The target was the flagellar assembly factor FliW from Carboxydothermus hydrogenoformans.

Target sequence: MFILRLFSPAFGEIEADESQIFSFPEGLPGFSHLKKFLLIRHRDNSPFFFLIAIDEPEIYFILIEPSRLLADYHVELSCEQQGLLHLSEETPVLSLNIVRIPPEAKEMIINLKAPVVFNLQEKIARQIILDADYPVRYPIPLSKVKEKADAGTK

Starting antibody Fv, with heavy (HC) and light (LC) chains each numbered sequentially: VH: QVQLVQPGAEVKKPGTSVKLSCKASGGTFSNYAMHWVRQAPGQGLEWIGEIIPIFGTANYNQKFQGRATLTVDKSTSTAYMELSSLRSEDTAVYYCAREEYYYDSSGYYGMDVWGQGTLLTVSS VL: DIVMTQSPDSLAMSLGERVTLNCKASQSVDSYVSWYQQKPGQSPKLLIYDASNRATGVPDRFSGSGSATDFTLTISSVQAEDVADYHCQQYYSTPWTFGQGTKLEIK

Backbone model:
């Protein structure tokens, strides 16, 4: 088991194993040079994750798992998109969305148009632009997240 | 580093259309939303709409829905706003403005780079 | 559409005075408010975003505050170069809307 150690200004010293490291073959838009990211869940049963650039750990993104909050949100990938992620019907997949949470804000803004999709088996990921007409700027109350987290089991 | 270059003026007759350009330089096109904002003489600022090239989405102020069309040419880093069925009250300075949409959690919002504006005059 | 109402419409201040500009939204816009400075004959320049964060290169004398419906822009010690129109803008809900502006002059 490989243990990665890195320092992030926002998170301090981090220890992570290889199961938390994902390759982004094309990076993220605007960050195409960043090819490897560390994915960390905020805490047990939290829908929030952090995606931290391994080569530049001051750069990070906040992700949310929308399925717990938005029952009608569906990520449907084209055959081409599935191929780019090496997906088959048996492949375990995680789909997360980038959010923006300004200081003091009561609502966060979710990009529902372009989820980040993770192949949990091969440890590759891409941001995918969906064909469906989802908004790029979708506000949701932070209280809705706290309500779901408090309801979760240990 | 990013500069937005617009033509200085356009003169058009009512009932015609205009296609205004906004060329971005000094940065990547993938990081931002391009907004269009107009300002009639002596009046405030009015948002027309936005286009986010990486997502292929455009959002319009409903006041301009059906008359305004926002497009981009990624190969030349140029955004366009076409306004049809021109009227004299469309006389205004038309700005393009950049908002850095893709940012890490330490980034910021807002239309942080503006073009110099194109004065559109619509008169008979 | 969310209406942003600024007050006062104009004011004239002596150099070094503290200036407070107000902006009121017709409904809650959370913290999704920005402020722009527009000097005569120029395009707008971003001063404040997310109600209270200064944009890059903006002098420390500019600060923003507020939430929900009531927002302020404060200039702690006004300078000659601060002569401009100031616009608040909400980006909580489309269409994005601007206040009518406040004109600041020096006596």
């Amino acid at each position: 088991m490989f243990i990665l150690r890195l320092f992030s200004p926002a998170f301090g010293e981090i220890e992570a194993d290889e199961s938390q490291i994902f390759s982004f073959p094309e990076g993220l838009p605007g960050f195409s040079h960043l090819k490897k990211f560390l994915l960390i869940r905020h805490r047990d049963n939290s829908p929030f994750f952090f995606l931290i650039a391994i080569d530049e750990p001051e750069i990070y993104f906040i992700l949310i798992e929308p399925s717990r909050l938005l029952a009608d949100y569906h990520v449907e990938l084209s055959c081409e998109q599935q191929g780019l992620l090496h997906l088959s019907e048996e492949t375990p997949v995680l789909s997360l969305n980038i959010v923006r949470i300004p200081p003091e804000a009561k609502e966060m803004i979710i990009n529902l148009k372009a989820p980040v999709v993770f192949n949990l088996q091969e440890k590759i990921a891409r941001q995918i632009i969906l064909d469906a007409d989802y908004p790029v700027r979708y506000p949701i109350p932070l209280s809705k997240v706290k309500e779901k987290a408090d309801a979760g089991t240990k | 580093q990013v500069q937005l270059v617009q033509p200085g003026a356009e003169v058009k007759k009512p009932g015609t259309s205009v296609k205004l350009s906004c060329k971005a330089s000094g940065g990547t096109f993938s990081n931002y939303a391009m907004h269009w904002v107009r300002q009639a003489p002596g009046q405030g600022l009015e948002w027309i709409g936005e286009i986010i090239p990486i997502f292929g989405t455009a959002n319009y102020n409903q006041k301009f829905q059906g008359r305004a069309t926002l497009t981009v040419d990624k190969s030349t880093s140029t955004a366009y706003m076409e306004l049809s069925s021109l009227r004299s009250e469309d006389t205004a300075v038309y700005y393009c403005a950049r908002e850095e949409y893709y940012y890490d959690s330490s980034g910021y919002y807002g239309m942080d780079v503006w073009g110099q504006g194109t004065l559109l005059t619509v008169s008979s | 559409d969310i209406v942003m109402t600024q007050s006062p419409d104009s004011l004239a201040m002596s150099l070094g005075e503290r200036v407070t500009l107000n902006c009121k939204a017709s409904q809650s816009v959370d913290s999704y408010v920005s402020w722009y400075q527009q000097k005569p004959g120029q395009s707008p320049k971003l001063l404040i975003y997310d109600a209270s964060n200064r944009a890059t290169g903006v002098p420390d004398r500019f600060s923003g505050s507020g939430s929900a419906t009531d927002f302020t822009l404060t200039i702690s010690s006004v300078q000659a170069e601060d002569v401009a129109d100031y616009h608040c803008q909400q980006y909580y809900s489309t269409p994005w809307t601007f206040g009518q502006g406040t004109k600041l002059e020096i006596k």

All structures and outcomes described here were computed by structure prediction, and binding was never measured.

The first trial put tyrosine in place of HC Phe55 and threonine in place of HC Ser105, and was predicted to be tolerated. In CDR-H2, the tyrosine kept the ring's packing against FliW Ala114, Ile129 and Val136, reached Lys113 and hydrogen-bonded to Asn111. In CDR-H3, the threonine preserved the backbone bonding to FliW Tyr60 and also touched Ile62. These additions brought no advantage, so the starting design remained the baseline.

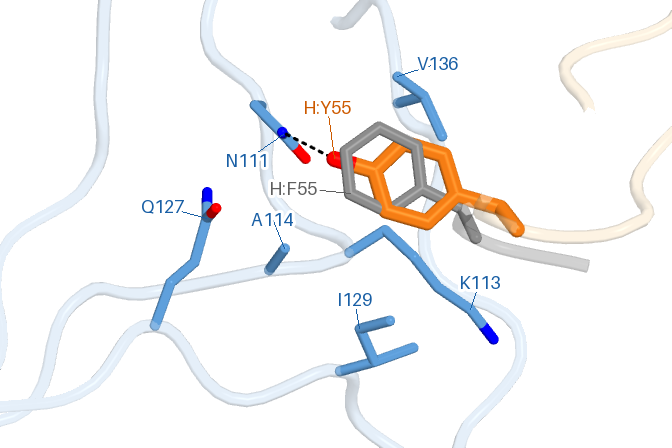
Tyrosine (orange) in place of HC Phe55 (gray), with FliW Asn111, Ala114, Ile129 and Val136 in blue. In every panel, a dashed line is a polar contact in that particular model; the text counts only contacts that most of the models share.

Histidine in place of HC Tyr102, with tryptophan in place of HC Tyr103, came out about level in the prediction. The histidine traded FliW Pro29 for Phe31, while the indole extended a contact with Arg100 to Ile98, Val99, Ile109 and Ile110 on the target's strands. Neither CDR-H3 swap was kept.

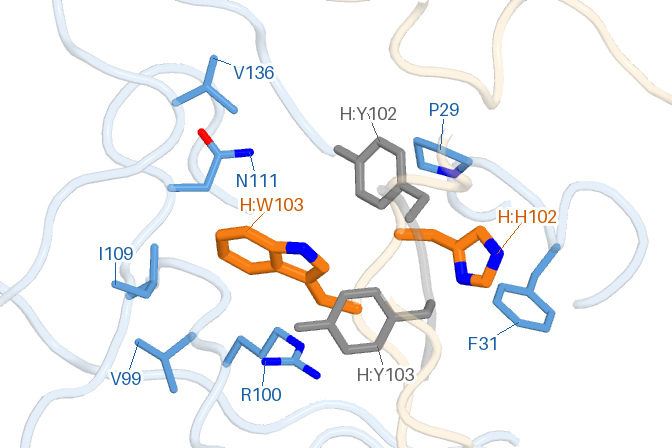
Histidine at HC 102 and tryptophan at HC 103, with FliW Pro29, Phe31, Arg100 and Ile109.

Leucine in place of HC Tyr109 left the modelled interaction essentially unchanged and was not adopted. This CDR-H3 position lost its packing against FliW Arg100, while HC Tyr102 gained hydrophobic contacts. The lost contact was probably either minor or compensated.

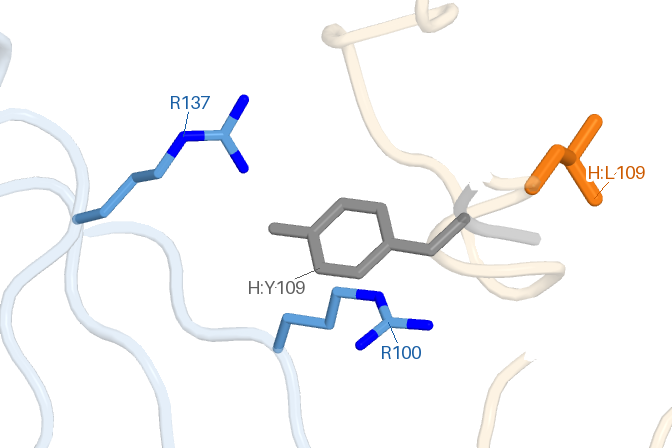
Leucine at HC 109, with FliW Arg100 and Arg137.

Tyrosine in place of HC Phe55, now paired with arginine in place of LC Ser31, was superior by the score. The CDR-L1 serine had only grazed FliW Glu104 and Ala105. The longer, positively charged arginine lay against both, formed a salt bridge with Glu104 and hydrogen-bonded to the backbone of Pro103 in the same target loop. The tyrosine again bonded to FliW Asn111. Charge pairing plausibly helped, although neither swap was tested alone. Both entered the baseline.

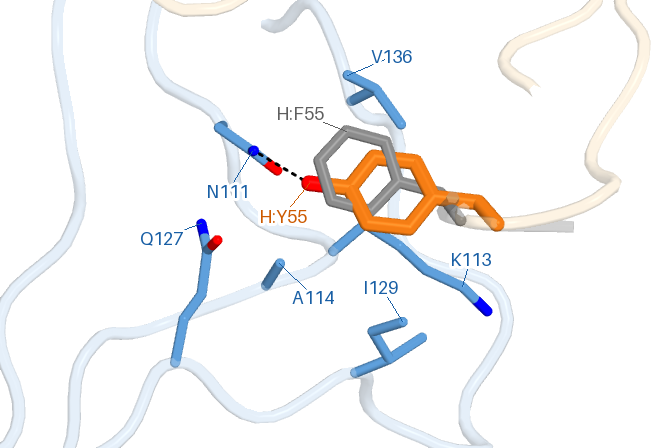
Tyrosine at HC 55, with FliW Asn111, Ala114, Ile129 and Val136.

With histidine in place of HC Tyr102 and lysine in place of HC Ser106, the design was comparable by the score. In this baseline, the tyrosine lay among FliW Leu28, Pro29, Phe31, Phe61 and Ile98 and bonded to Gln127; histidine retained only Phe31. The lysine formed a salt bridge with FliW Glu58, where serine had lacked a steady partner. Gain and loss may have cancelled, and both swaps were dropped.

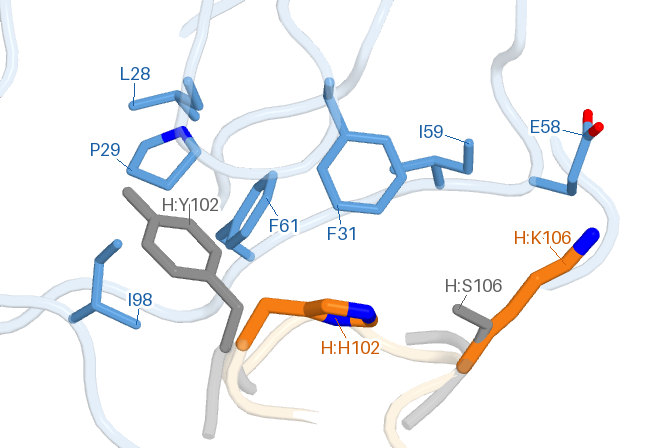
Histidine at HC 102 and lysine at HC 106, with FliW Phe31, Glu58 and Phe61.

Glycine in place of HC Ser106 and serine in place of HC Gly107 came out far behind in the prediction. Neither original residue had touched FliW consistently, yet the variant could no longer be placed on the target with confidence. Glycine permits backbone angles that other residues resist, so moving it may have disturbed the shape of CDR-H3. The baseline stood.

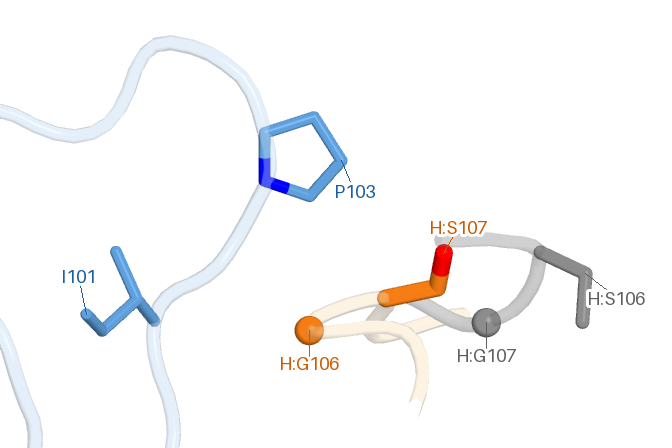
Glycine at HC 106 and serine at HC 107, with the previous binder overlaid on the new pose and FliW Ile101 and Pro103 shown.

Isoleucine in place of HC Asp104 was predicted to destabilize the complex and was discarded. The aspartate had rested against FliW Phe31 and Phe61, whereas isoleucine met only Phe31, and the neighbouring HC Tyr102 and Tyr103 also lost packing. Although aromatic partners might seem to invite a hydrophobic residue, its branched shape apparently fitted this loop less well.

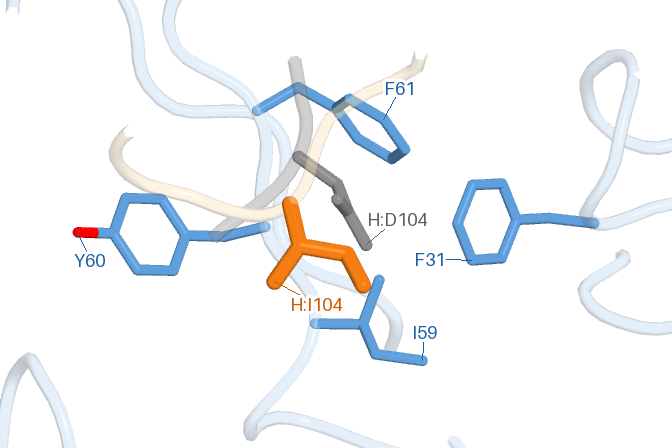
Isoleucine at HC 104, with FliW Phe31, Tyr60 and Phe61.

Histidine in place of HC Tyr102 and tryptophan in place of HC Tyr103 were tried again on the current baseline, and the modelled interaction got weaker. The histidine merely brushed FliW Phe31. The tryptophan reached FliW Phe61, Ile98, Asn111 and Val136 but gave up Val99, Arg100 and a hydrogen bond to Arg137. HC Asp104 also lost both its aromatic partners, suggesting a less well seated loop. The pair was set aside.

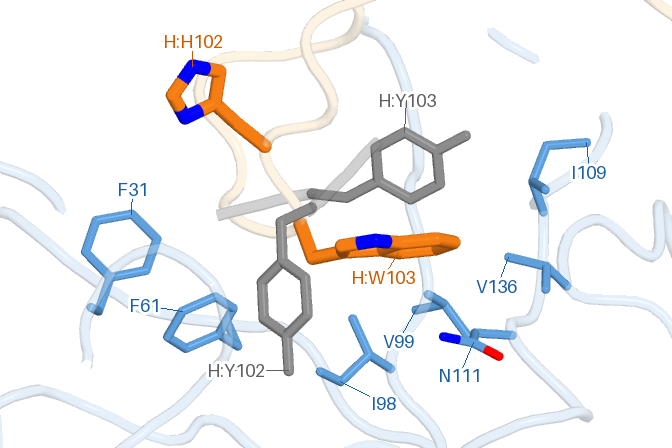
Histidine at HC 102 and tryptophan at HC 103, with FliW Phe31, Phe61, Ile98 and Asn111.

Aspartate in place of HC Asn31, together with leucine in place of HC Tyr102, was inferior by the score. In CDR-H1, packing against FliW Gly30 became a hydrogen bond to its backbone. The leucine held FliW Pro29, Phe31 and Phe61 but lost Leu28, Ile98 and the bond to Gln127. The cost could not be assigned to either swap, and neither was retained.

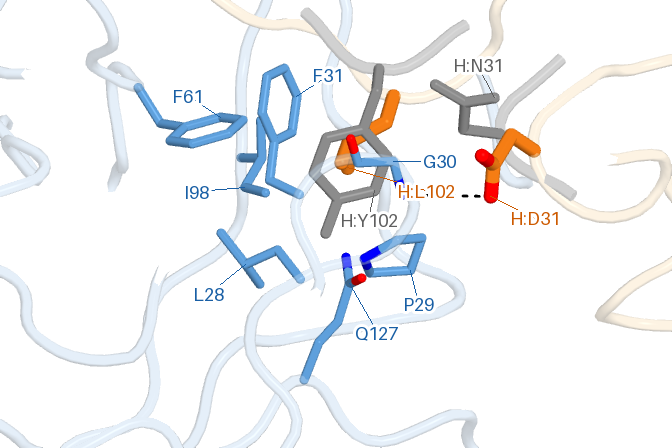
Aspartate at HC 31 and leucine at HC 102, with FliW Pro29, Gly30, Phe31 and Gln127.

Methionine in place of HC Tyr101 and histidine in place of HC Tyr102 came out ahead in the prediction. HC Tyr101 had only skimmed FliW Pro29 and Arg137, whereas the flexible methionine settled against Arg137. Histidine again kept only FliW Phe31, so the contacts did not fully explain the gain. Two slimmer neighbours may have fitted the loop better, and both were carried forward.

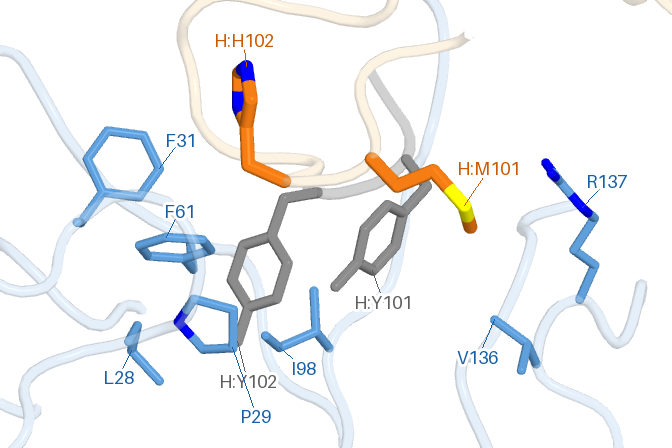
Methionine at HC 101 and histidine at HC 102, with FliW Pro29, Phe31 and Arg137.

Lysine in place of LC Asn53 and tyrosine in place of LC Thr94 were predicted to be tolerated. Neither position had previously held a steady contact. The CDR-L2 lysine scarcely reached FliW Pro103, and the CDR-L3 tyrosine hydrogen-bonded to FliW Arg137, which was perhaps already well served by other partners. The baseline did not change.

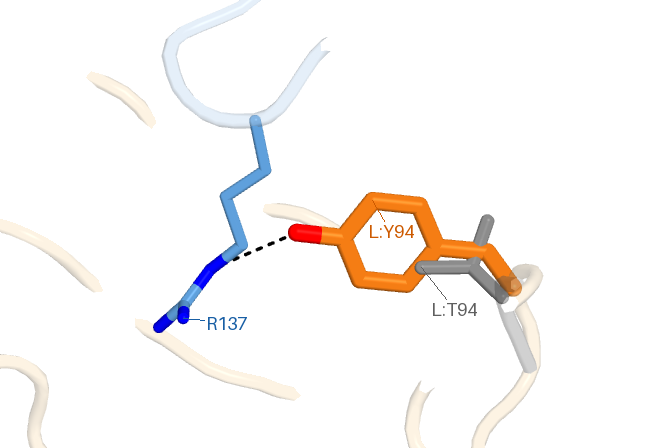
Tyrosine at LC 94, with FliW Arg137.

Tryptophan in place of HC Tyr109 was about equal by the score and was not kept. It lay against FliW Arg100, which the tyrosine did not steadily touch in this baseline, while HC His102 lost FliW Phe31. Together with the leucine trial, this suggested a permissive position.

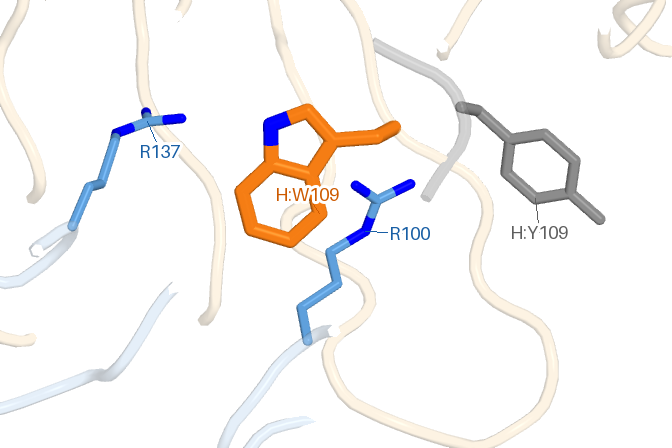
Tryptophan at HC 109, with FliW Arg100 and Arg137.

Tryptophan in place of LC Tyr32 was predicted to be damaging. Packing against FliW Pro102 and Ile109 survived, but the hydrogen bond to the backbone of Glu107 did not. The binder shifted, separating HC Ile52 from FliW Val136 and HC Met101 from FliW Arg137, a loss that a new salt bridge between HC Asp104 and FliW Arg100 evidently did not offset. The tyrosine, whose size and hydroxyl probably helped position CDR-L1, stayed.

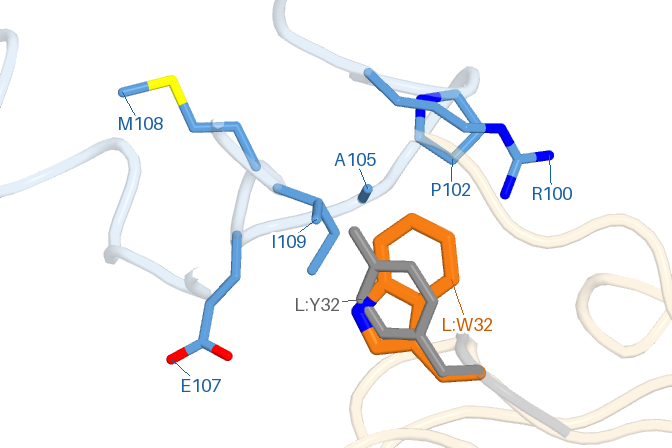
Tryptophan at LC 32, with FliW Pro102, Glu107 and Ile109.

Aspartate in place of HC Asn31 and tryptophan in place of HC Tyr103 were predicted to stabilize the complex. The aspartate exchanged packing against FliW Pro29 for a hydrogen bond to the Gly30 backbone. The indole kept the tyrosine's partners, FliW Ile98 and Arg100, and spread across Val99, Ile109, Ile110, Asn111 and Arg137. Both swaps were kept. Each had appeared in an unfavourable pair, so their value seemed to depend on the surrounding residues.

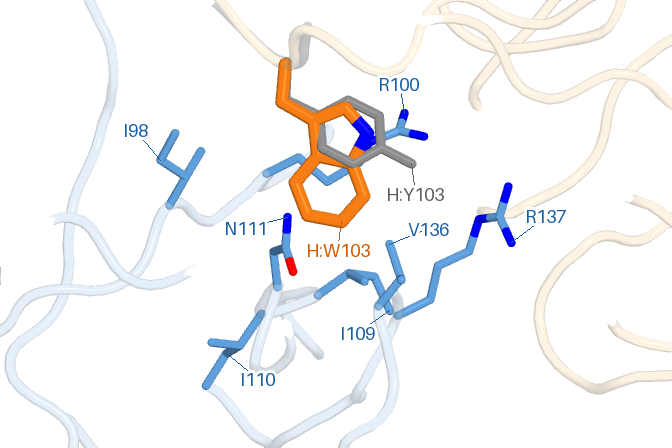
Tryptophan at HC 103, with FliW Ile98, Arg100, Ile109 and Arg137.

This design was the best overall, far superior to the start by the score. It carried HC Asp31, Tyr55, Met101, His102 and Trp103, along with LC Arg31.

Final sequence: VH: QVQLVQPGAEVKKPGTSVKLSCKASGGTFSDYAMHWVRQAPGQGLEWIGEIIPIYGTANYNQKFQGRATLTVDKSTSTAYMELSSLRSEDTAVYYCAREEMHWDSSGYYGMDVWGQGTLLTVSS VL: DIVMTQSPDSLAMSLGERVTLNCKASQSVDRYVSWYQQKPGQSPKLLIYDASNRATGVPDRFSGSGSATDFTLTISSVQAEDVADYHCQQYYSTPWTFGQGTKLEIK

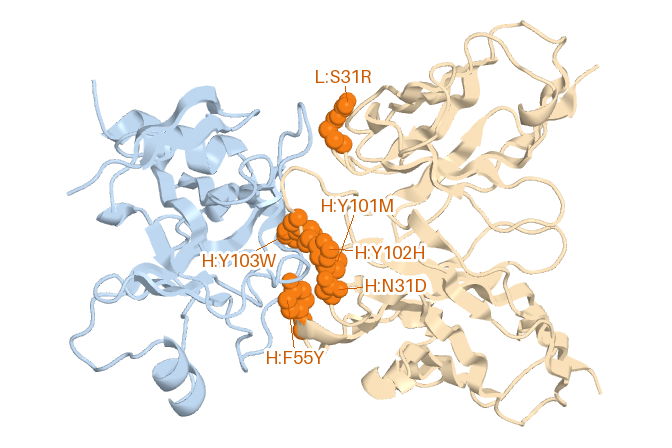
The final complex, with FliW in pale blue, the binder in pale orange and the swapped side chains as orange spheres.

The predictions favoured a CDR-H3 that covered FliW's hydrophobic residues with a broad ring at HC 103, alongside flexible HC Met101 and compact HC His102. HC Asp104 lay against FliW Phe31 and Phe61, and HC Ser105 paired with the backbone of FliW Tyr60. Around this core, HC Tyr55 supplied a ring and a hydroxyl, and HC Asp31 and LC Tyr32 bonded to exposed target backbone. Complementary charges completed the site: HC Glu50 and Glu99 for FliW Arg137, LC Asp50 for FliW Arg100, and LC Arg31 for FliW Glu104.

The predictions disfavoured moving the glycine from HC 107 to 106, isoleucine at HC 104 and tryptophan at LC 32. Replacing HC Tyr102 was advantageous only together with HC Met101, so the favoured residues at HC 101 to 103 were best read as a set.